Side-chain replacements in a nanobody designed against a universal stress protein

The target was a universal stress protein from an Acidimicrobiales bacterium: MSTDILVGIDGSENSESAFEWALDEAGFRGARVRAVLTWTYLGQSGSKLGPLATEVDAQNLLVEIVDRVAGDRAELVDAVTVNDLPAAGLLDQAASGVAMVVVGSRGLGGVKGLVLGSVSRTMVERSPVPVVVVPDRVKD

The starting nanobody, numbered sequentially like the target and not by an antibody scheme, was: QVQLQESGGGLVQAGGSLRLSCAASGSVTSGNSMGWYRQAPGKQREFVAISGRRAREAAGSVKGRFTISRDNAKNTVYLQMNSLEPEDTAVYYCNVYRDGANYWGQGTQVTVSA

The two are predicted to dock like this:
């Protein structure tokens, strides 16, 4: 059984707070962090590219976030890009066997006033393992 | 502003090895990720390896056979390719990500004969 901690990354400040939490927890447990960033090729919609429409953009963003947020703890991180929608990609990764999934309460498309975004709601409802939701605390 | 020059491609028999090099212009720093992608005829460009603070190679058949390394003093990234197979035949492209933009080399052809 894997002791890995899975964390969803989307470039938002909240997802980066979730990543920091996951790194701390992994340190306490002697575990590793699997950092997952999803991307979607949008050829079916007629769109060729957005910031995360290609594997190249996804790889570059994930590396930048891991290097900046994890710093010296990057050794604990297994960075993975997944060609899927965010919730589906995270569920598929969780199904491969992890100890828990960590997500921010909201992502890039979060609506102010809502407690949970669509990804965090889906993870809470559908995850096969424990879910940690890290609150969006930008305004303290 | 960023120029990339790949070298080291060529024709090799299955089971052989090649080492690709990519030198970047001096404006590239250790904070800029550098990587390798490849494109076979009729296929999309696919990820091979990227070097940030840690090296990371694509999963599957690439992992364990290909290794990325980087010499920051020379602004050069390398791809060591071992146990080459015909399906590794592709144009290999160097990539640098800097200030929100991707920069690409012209590519170097790798051809693996049976």
């Amino acid at each position: 059984m894997s002791t890995d901690i899975l964390v969803g990354i989307d470039g938002s400040e909240n997802s980066e707070s979730a990543f920091e939490w996951a790194l701390d927890e992994a340190g306490f447990r002697g575990a590793r962090v699997r950092a997952v960033l999803t991307w979607t090729y949008l050829g079916q919609s007629g769109s060729k590219l957005g910031p995360l429409a290609t594997e190249v953009d996804a790889q570059n963003l994930l590396v930048e976030i891991v290097d900046r947020v994890a710093g010296d703890r990057a050794e604990l991180v297994d960075a993975v890009t997944v060609n899927d929608l965010p919730a589906a990609g995270l569920l598929d990764q969780a199904a491969s066997g992890v100890a828990m999934v960590v997500v921010g309460s909201r992502g890039l498309g979060g609506v102010k006033g809502l407690v949970l975004g669509s990804v965090s709601r889906t993870m809470v409802e559908r995850s096969p393992v424990p879910v940690v939701v890290v609150p969006d605390r930008v305004k303290d | 502003q960023v120029q990339l020059q790949e070298s080291g491609g060529g024709l090799v028999q299955a089971g052989g090895s090649l080492r690709l090099s990519c030198a970047a212009s001096g404006s590239v720093t250790s904070g800029n990720s550098m990587g390798w992608y490849r494109q076979a005829p009729g296929k999309q460009r696919e990820f091979v390896a990227i070097s940030g603070r840690r090296a990371r190679e694509a999963a599957g058949s690439v992992k364990g056979r290909f290794t990325i390394s980087r010499d920051n003093a020379k602004n050069t990234v390398y791809l060591q390719m071992n146990s080459l197979e015909p399906e590794d035949t592709a144009v290999y492209y160097c990539n640098v990500y800097r200030d929100g933009a991707n920069y690409w080399g012209q590519g170097t052809q790798v051809t693996v004969s049976a």

All structures and effects on binding described here were predicted by computation, not measured.

G52N was predicted to be strongly deleterious. G52, in CDR2 of the nanobody, lay in marginal contact with V63 and D67 on a target helix, and with asparagine in its place no reliable complex was obtained. The loop may have had no room for a side chain there, or may have needed a backbone shape that glycine adopts more easily.

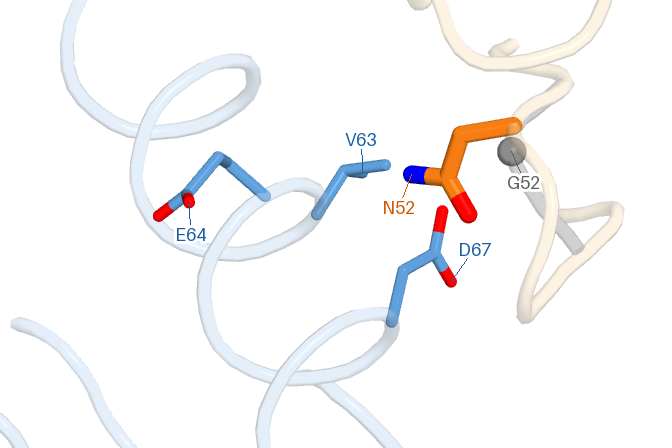
G52N overlaid on the parent pose near target V63, E64 and D67, with the old side chain gray, the new one orange and target residues blue. Here and below, any dashes link polar atoms that lie close in one sampled model; the description keeps to bonds found in a majority of the models.

R54P+R56P+Y97M gave a much lower predicted affinity. In the parent sequence, R54 had rested against target A74 and E75 and hydrogen-bonded to the backbone of V77, R56 had hydrogen-bonded to target Q59 and touched A79, and Y97 in CDR3 had lain against target N60. The variant could not be placed with confidence. The prolines may have distorted CDR2, but no replacement could be blamed individually.

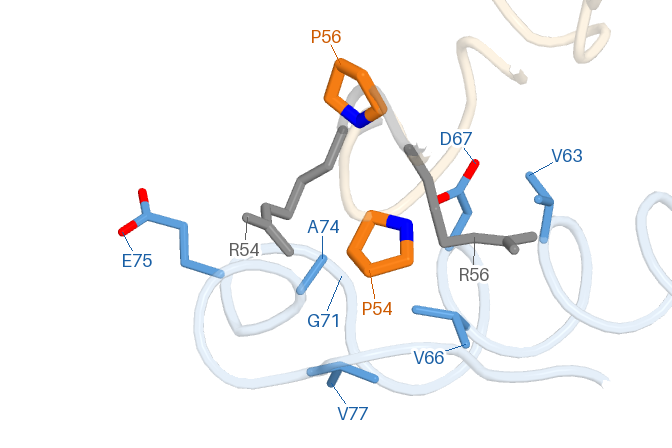
R54P and R56P overlaid on the parent pose, with target residues including D67, A74, E75 and V77.

R53N was predicted to be highly damaging. This CDR2 arginine had formed a salt bridge with target D72 and a hydrogen bond to the backbone of G71, while its own backbone bonded to target D67. A short, neutral asparagine probably could not supply the same reach or charge, and the binding mode became uncertain.

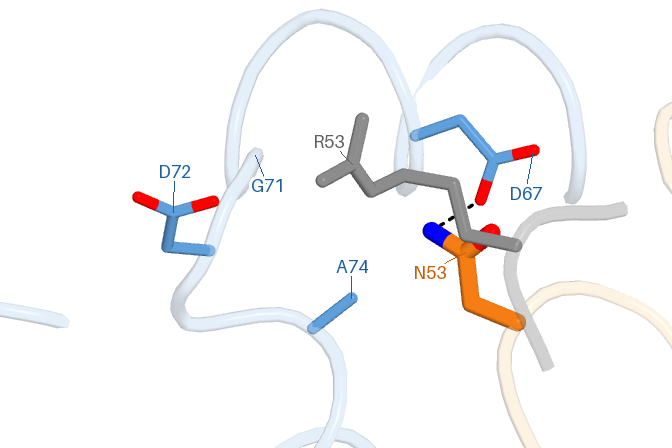
R53N beside target D67, G71, D72 and A74.

For N102G, predicted affinity was lower. The CDR3 asparagine had hydrogen-bonded to target N60, and the glycine variant had no dependable placement. Losing that polar partner, perhaps along with added loop flexibility, was a plausible cause.

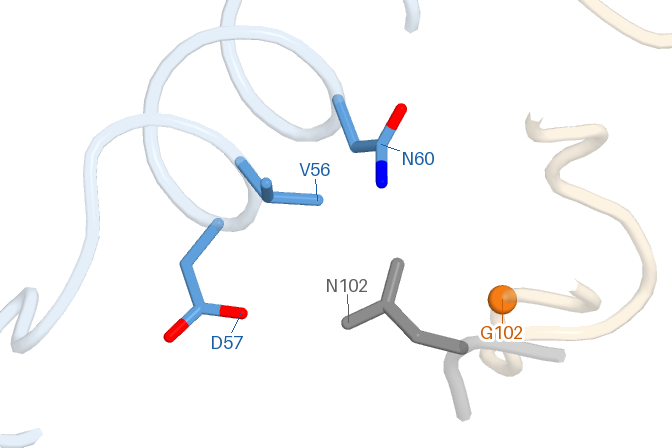
N102G beside target V56, D57 and N60.

N95S was predicted to be deleterious. N95, at the base of CDR3, had only grazed target V56 and N60, yet the serine variant yielded no well-defined complex. Such slight contacts did not explain the result.

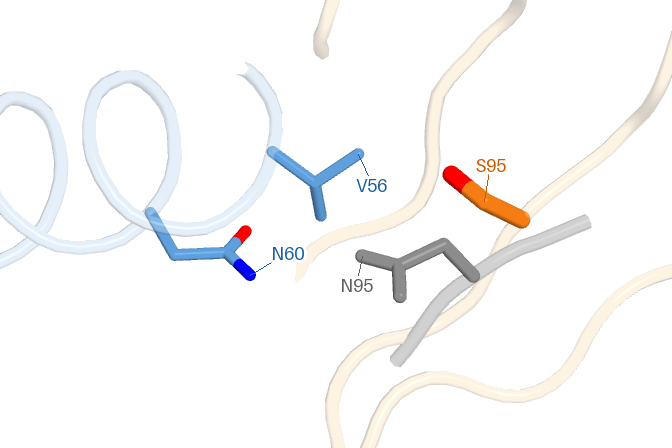
N95S beside target V56 and N60.

N95Y, at the same position, was predicted to be strongly deleterious and also left the complex unresolved. As both a smaller and a larger residue fared worse, the size and amide group of asparagine may have suited this spot near target V56 and N60, or helped to support CDR3.

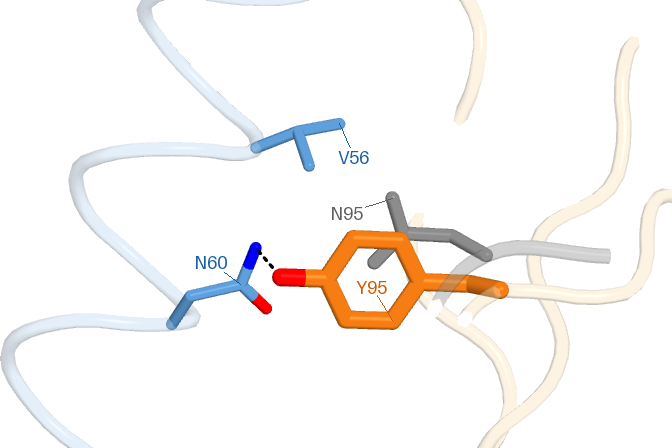
N95Y beside target V56 and N60.

S33I+I50P+R54Y lowered predicted affinity sharply. S33 in CDR1 had made only glancing contact with target N60 and V63, I50 in CDR2 had rested on target Q59 and V63, and R54 had reached target A74, E75 and V77. No credible arrangement emerged. Proline could have disturbed both the backbone and the nonpolar contact at position 50, although its effect was not isolated.

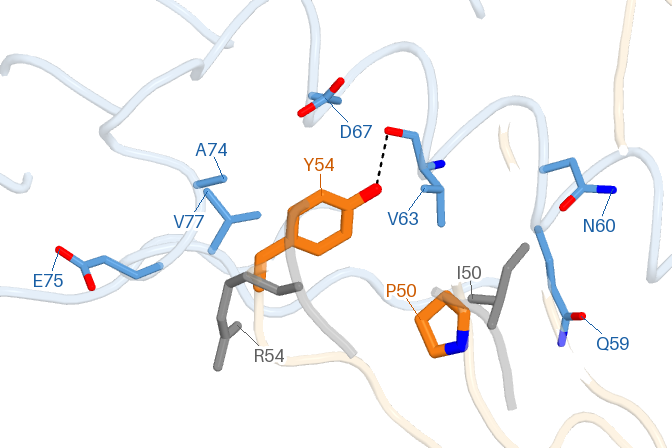
R54Y and I50P, with target residues including Q59, V63, A74 and E75.

R56W was predicted to be strongly beneficial. The CDR2 arginine had hydrogen-bonded to target Q59 and touched A79. Tryptophan instead lay across target V63, V66, A74 and A79 and hydrogen-bonded to D67. Its indole ring appeared well suited to this patch, covering small nonpolar side chains while offering an NH group to the neighboring acid. In the nanobody framework, Y37 gained packing and a hydrogen bond with target N60, and R45 met target V56. This design became the parent sequence.

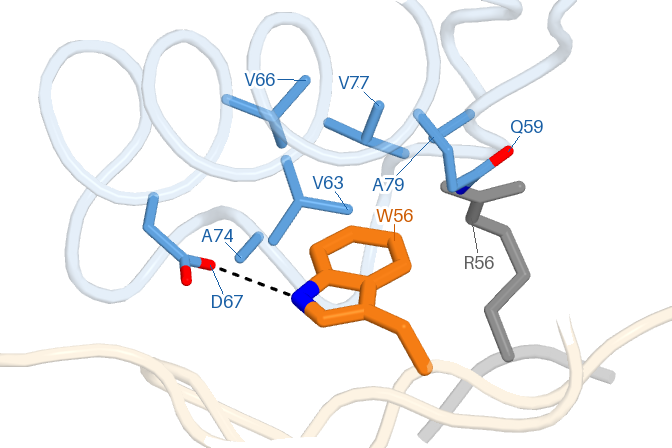
R56W, with target residues including Q59, V63, V66, D67, A74 and A79.

S33P+G52N+E57F was predicted to be highly damaging. Nanobody S33 and G52 had only brushed target D67, and E57 in CDR2 had made no persistent contact. The variant could not be positioned reliably. G52N had been damaging alone in the starting sequence and may have sufficed here, so little could be concluded about the other two replacements.

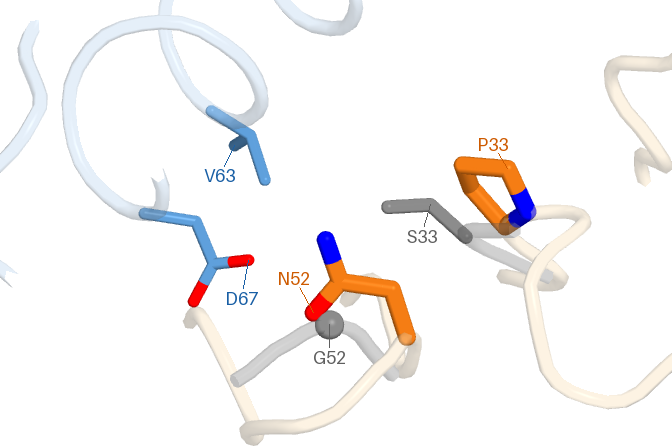
G52N and S33P near target V63 and D67.

With E57F alone, predicted affinity was lower than for the parent sequence. Neither glutamate nor phenylalanine contacted the target consistently. However, framework F47 lost its backbone hydrogen bond to target E55, and I50 lost contact with target N60, suggesting an indirect effect on how the nanobody sat against the helix.

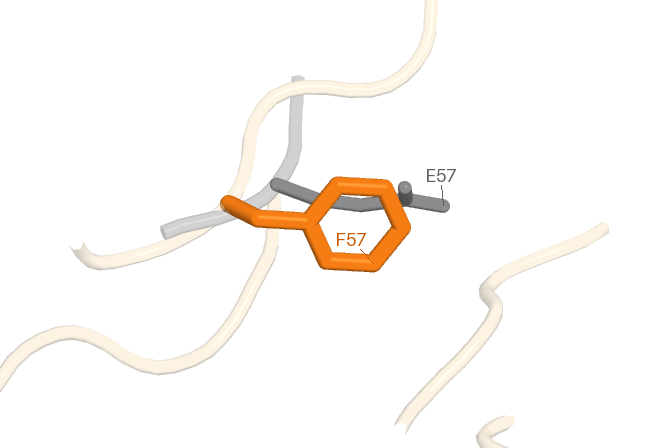
E57F, with no target residue close enough to be drawn.

R54N was predicted to be advantageous. The arginine had contacted target A74 and E75 and bonded to the backbone of A74 and V77, but it had also lain near the like charge of target R32. Asparagine gave up these contacts and formed a hydrogen bond from its backbone to target D67, and the nanobody shifted. Y37 exchanged target N60 for a hydrogen bond to Q59, R45 moved from target V56 to L52, and nanobody A55 came to rest on target V63. Relief of charge repulsion and the new seating may both have contributed. The replacement was carried forward alongside R56W.

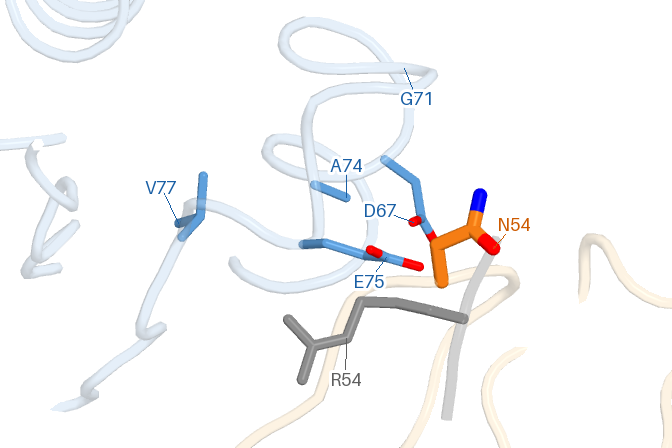
R54N beside target D67, G71, A74, E75 and V77.

G52N, introduced into this new parent sequence, was predicted to be strongly deleterious. The glycine had still been just within reach of target V63 and D67, and asparagine again prevented a reliable placement. The shift had apparently not eased the constraint at this position.

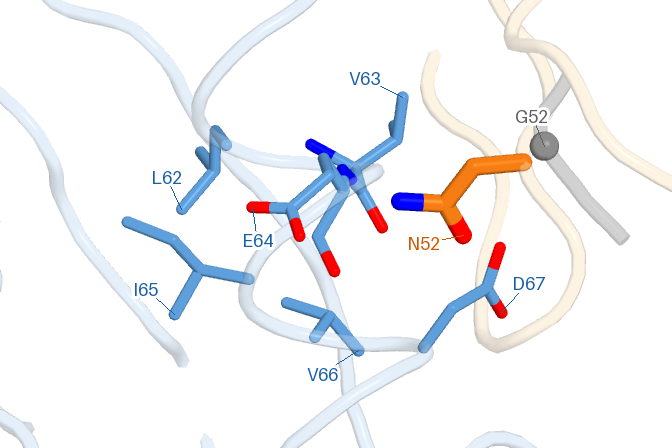
G52N overlaid on the parent pose beside target residues L62 through D67.

A58S was predicted to be neutral. Neither residue at this CDR2 position made a lasting contact with the target, so the added hydroxyl presumably had little to gain or disturb. The replacement was not retained.

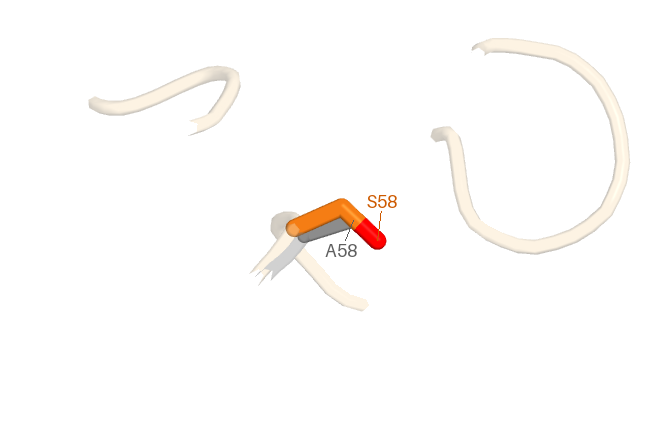
A58S, with no target residue close enough to be drawn.

R53G+N54W+N95L gave a far lower predicted affinity. The backbones of R53 and N54 had both hydrogen-bonded to target D67, while N95 had been on the fringe of target N60. The variant had no well-supported binding mode. Backbone bonds depend on loop shape, which glycine and a bulky tryptophan could have altered, but position 95 had also been sensitive on its own.

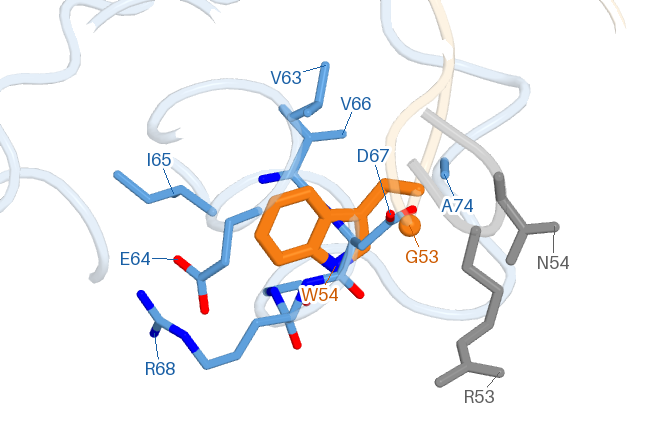
N54W and R53G overlaid on the parent pose, with target residues including V63, D67, R68 and A74.

G52D+R53I+A55G was predicted to be severely damaging. Nanobody A55 had rested on target V63 and V66 and, like R53, had bonded through its backbone to D67, which G52 also approached. No convincing complex remained. The design placed an acid near target D67, introduced a branched side chain into the loop and removed a packing methyl group, any of which could have been responsible.

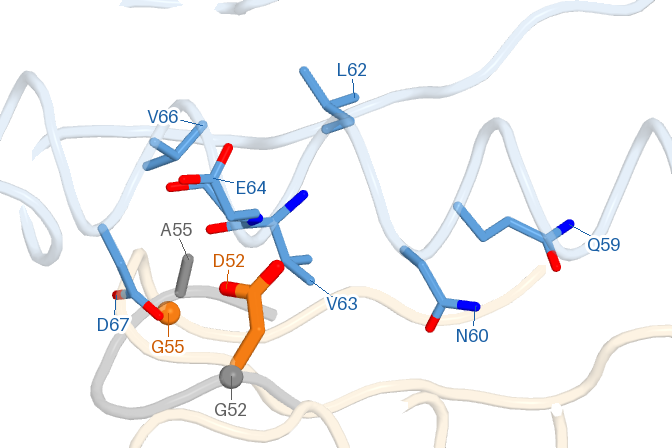
A55G and G52D overlaid on the parent pose, with target residues including V63, V66 and D67.

S33P+R53K+Y97H was predicted to be beneficial. Where serine had only skimmed target N60 and V63, the proline ring sat against N60, V63 and E64. Lysine preserved the positive charge at position 53 and the backbone hydrogen bond to target D67. Histidine kept the contact that tyrosine had made with target N60 and added a hydrogen bond to it. Closer packing and the new polar contact were both plausible sources of the gain, but their contributions were not separated. All three replacements entered the parent sequence.

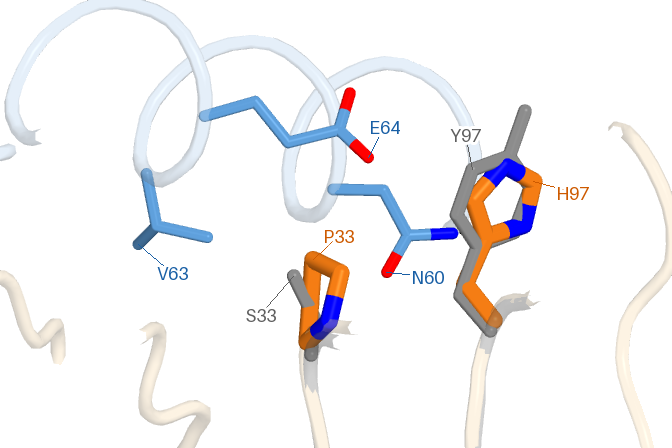
S33P and Y97H beside target N60, V63 and E64.

For G52L, predicted affinity was much lower. Leucine replaced the glycine bordering target V63 and D67, and the complex could no longer be modelled reliably. A nonpolar residue thus fared as poorly as asparagine, consistent with a limit on space or backbone shape whatever the polarity.

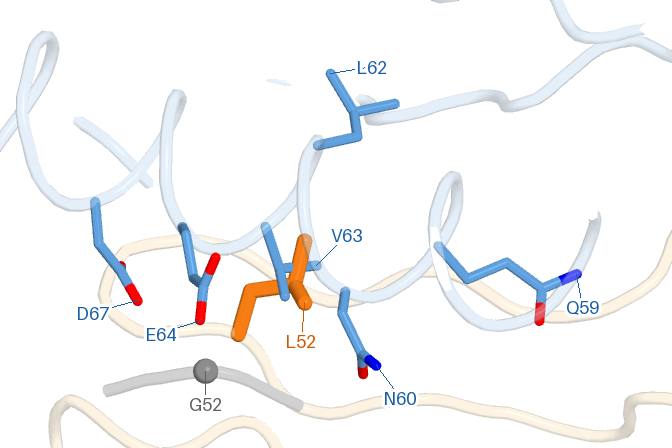
G52L overlaid on the parent pose, with target residues including N60, V63, E64 and D67.

The best design overall was S33P+R53K+R54N+R56W+Y97H, which had a confidently modelled interface and a much higher predicted affinity than the starting nanobody. Its sequence was: QVQLQESGGGLVQAGGSLRLSCAASGSVTSGNPMGWYRQAPGKQREFVAISGKNAWEAAGSVKGRFTISRDNAKNTVYLQMNSLEPEDTAVYYCNVHRDGANYWGQGTQVTVSA

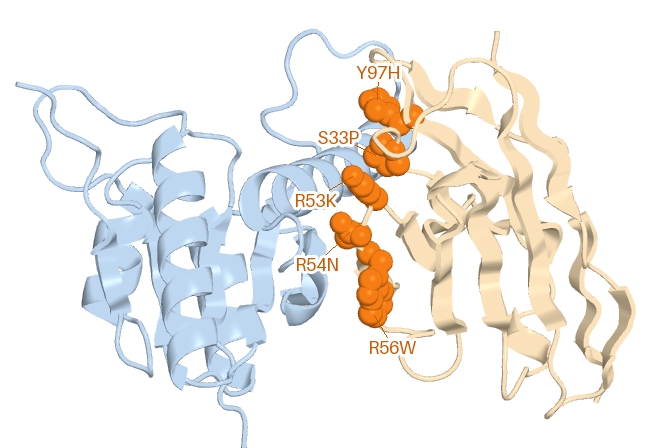
The final complex, with the target pale blue, the nanobody pale orange and side chains that differ from the start shown as orange spheres.

The predictions favored a binder that lay along the target's helical surface from L52 to D67. Framework R45 met target L52, Y37 and W104 covered target V56, and Y37 and F47 flanked target Q59, to which Y37 also hydrogen-bonded. Target N60 was matched by side chains able to hydrogen-bond, H97 and N102, and target V63 by compact nonpolar ones, P33, I50 and A55. Target D67 accepted hydrogen bonds from the backbone of nanobody residues 53 to 55, where the favored residues were a long basic one at 53, a neutral asparagine at 54 and alanine at 55.

Tryptophan at nanobody position 56 gave the largest predicted gain, apparently by covering the nonpolar patch around target V66. It was not among the contacts in the final model, however, so its role there was uncertain. In that model nanobody E57 lay along the target strand from A79 to T81 and hydrogen-bonded to T81.

The predictions disfavored every side chain tried in place of nanobody G52, as well as asparagine at 53, phenylalanine at 57, serine or tyrosine at 95 and glycine at 102. They also suggested avoiding a positive charge near target R32. Prolines in CDR2 occurred only in poorly performing combinations and were never assessed alone.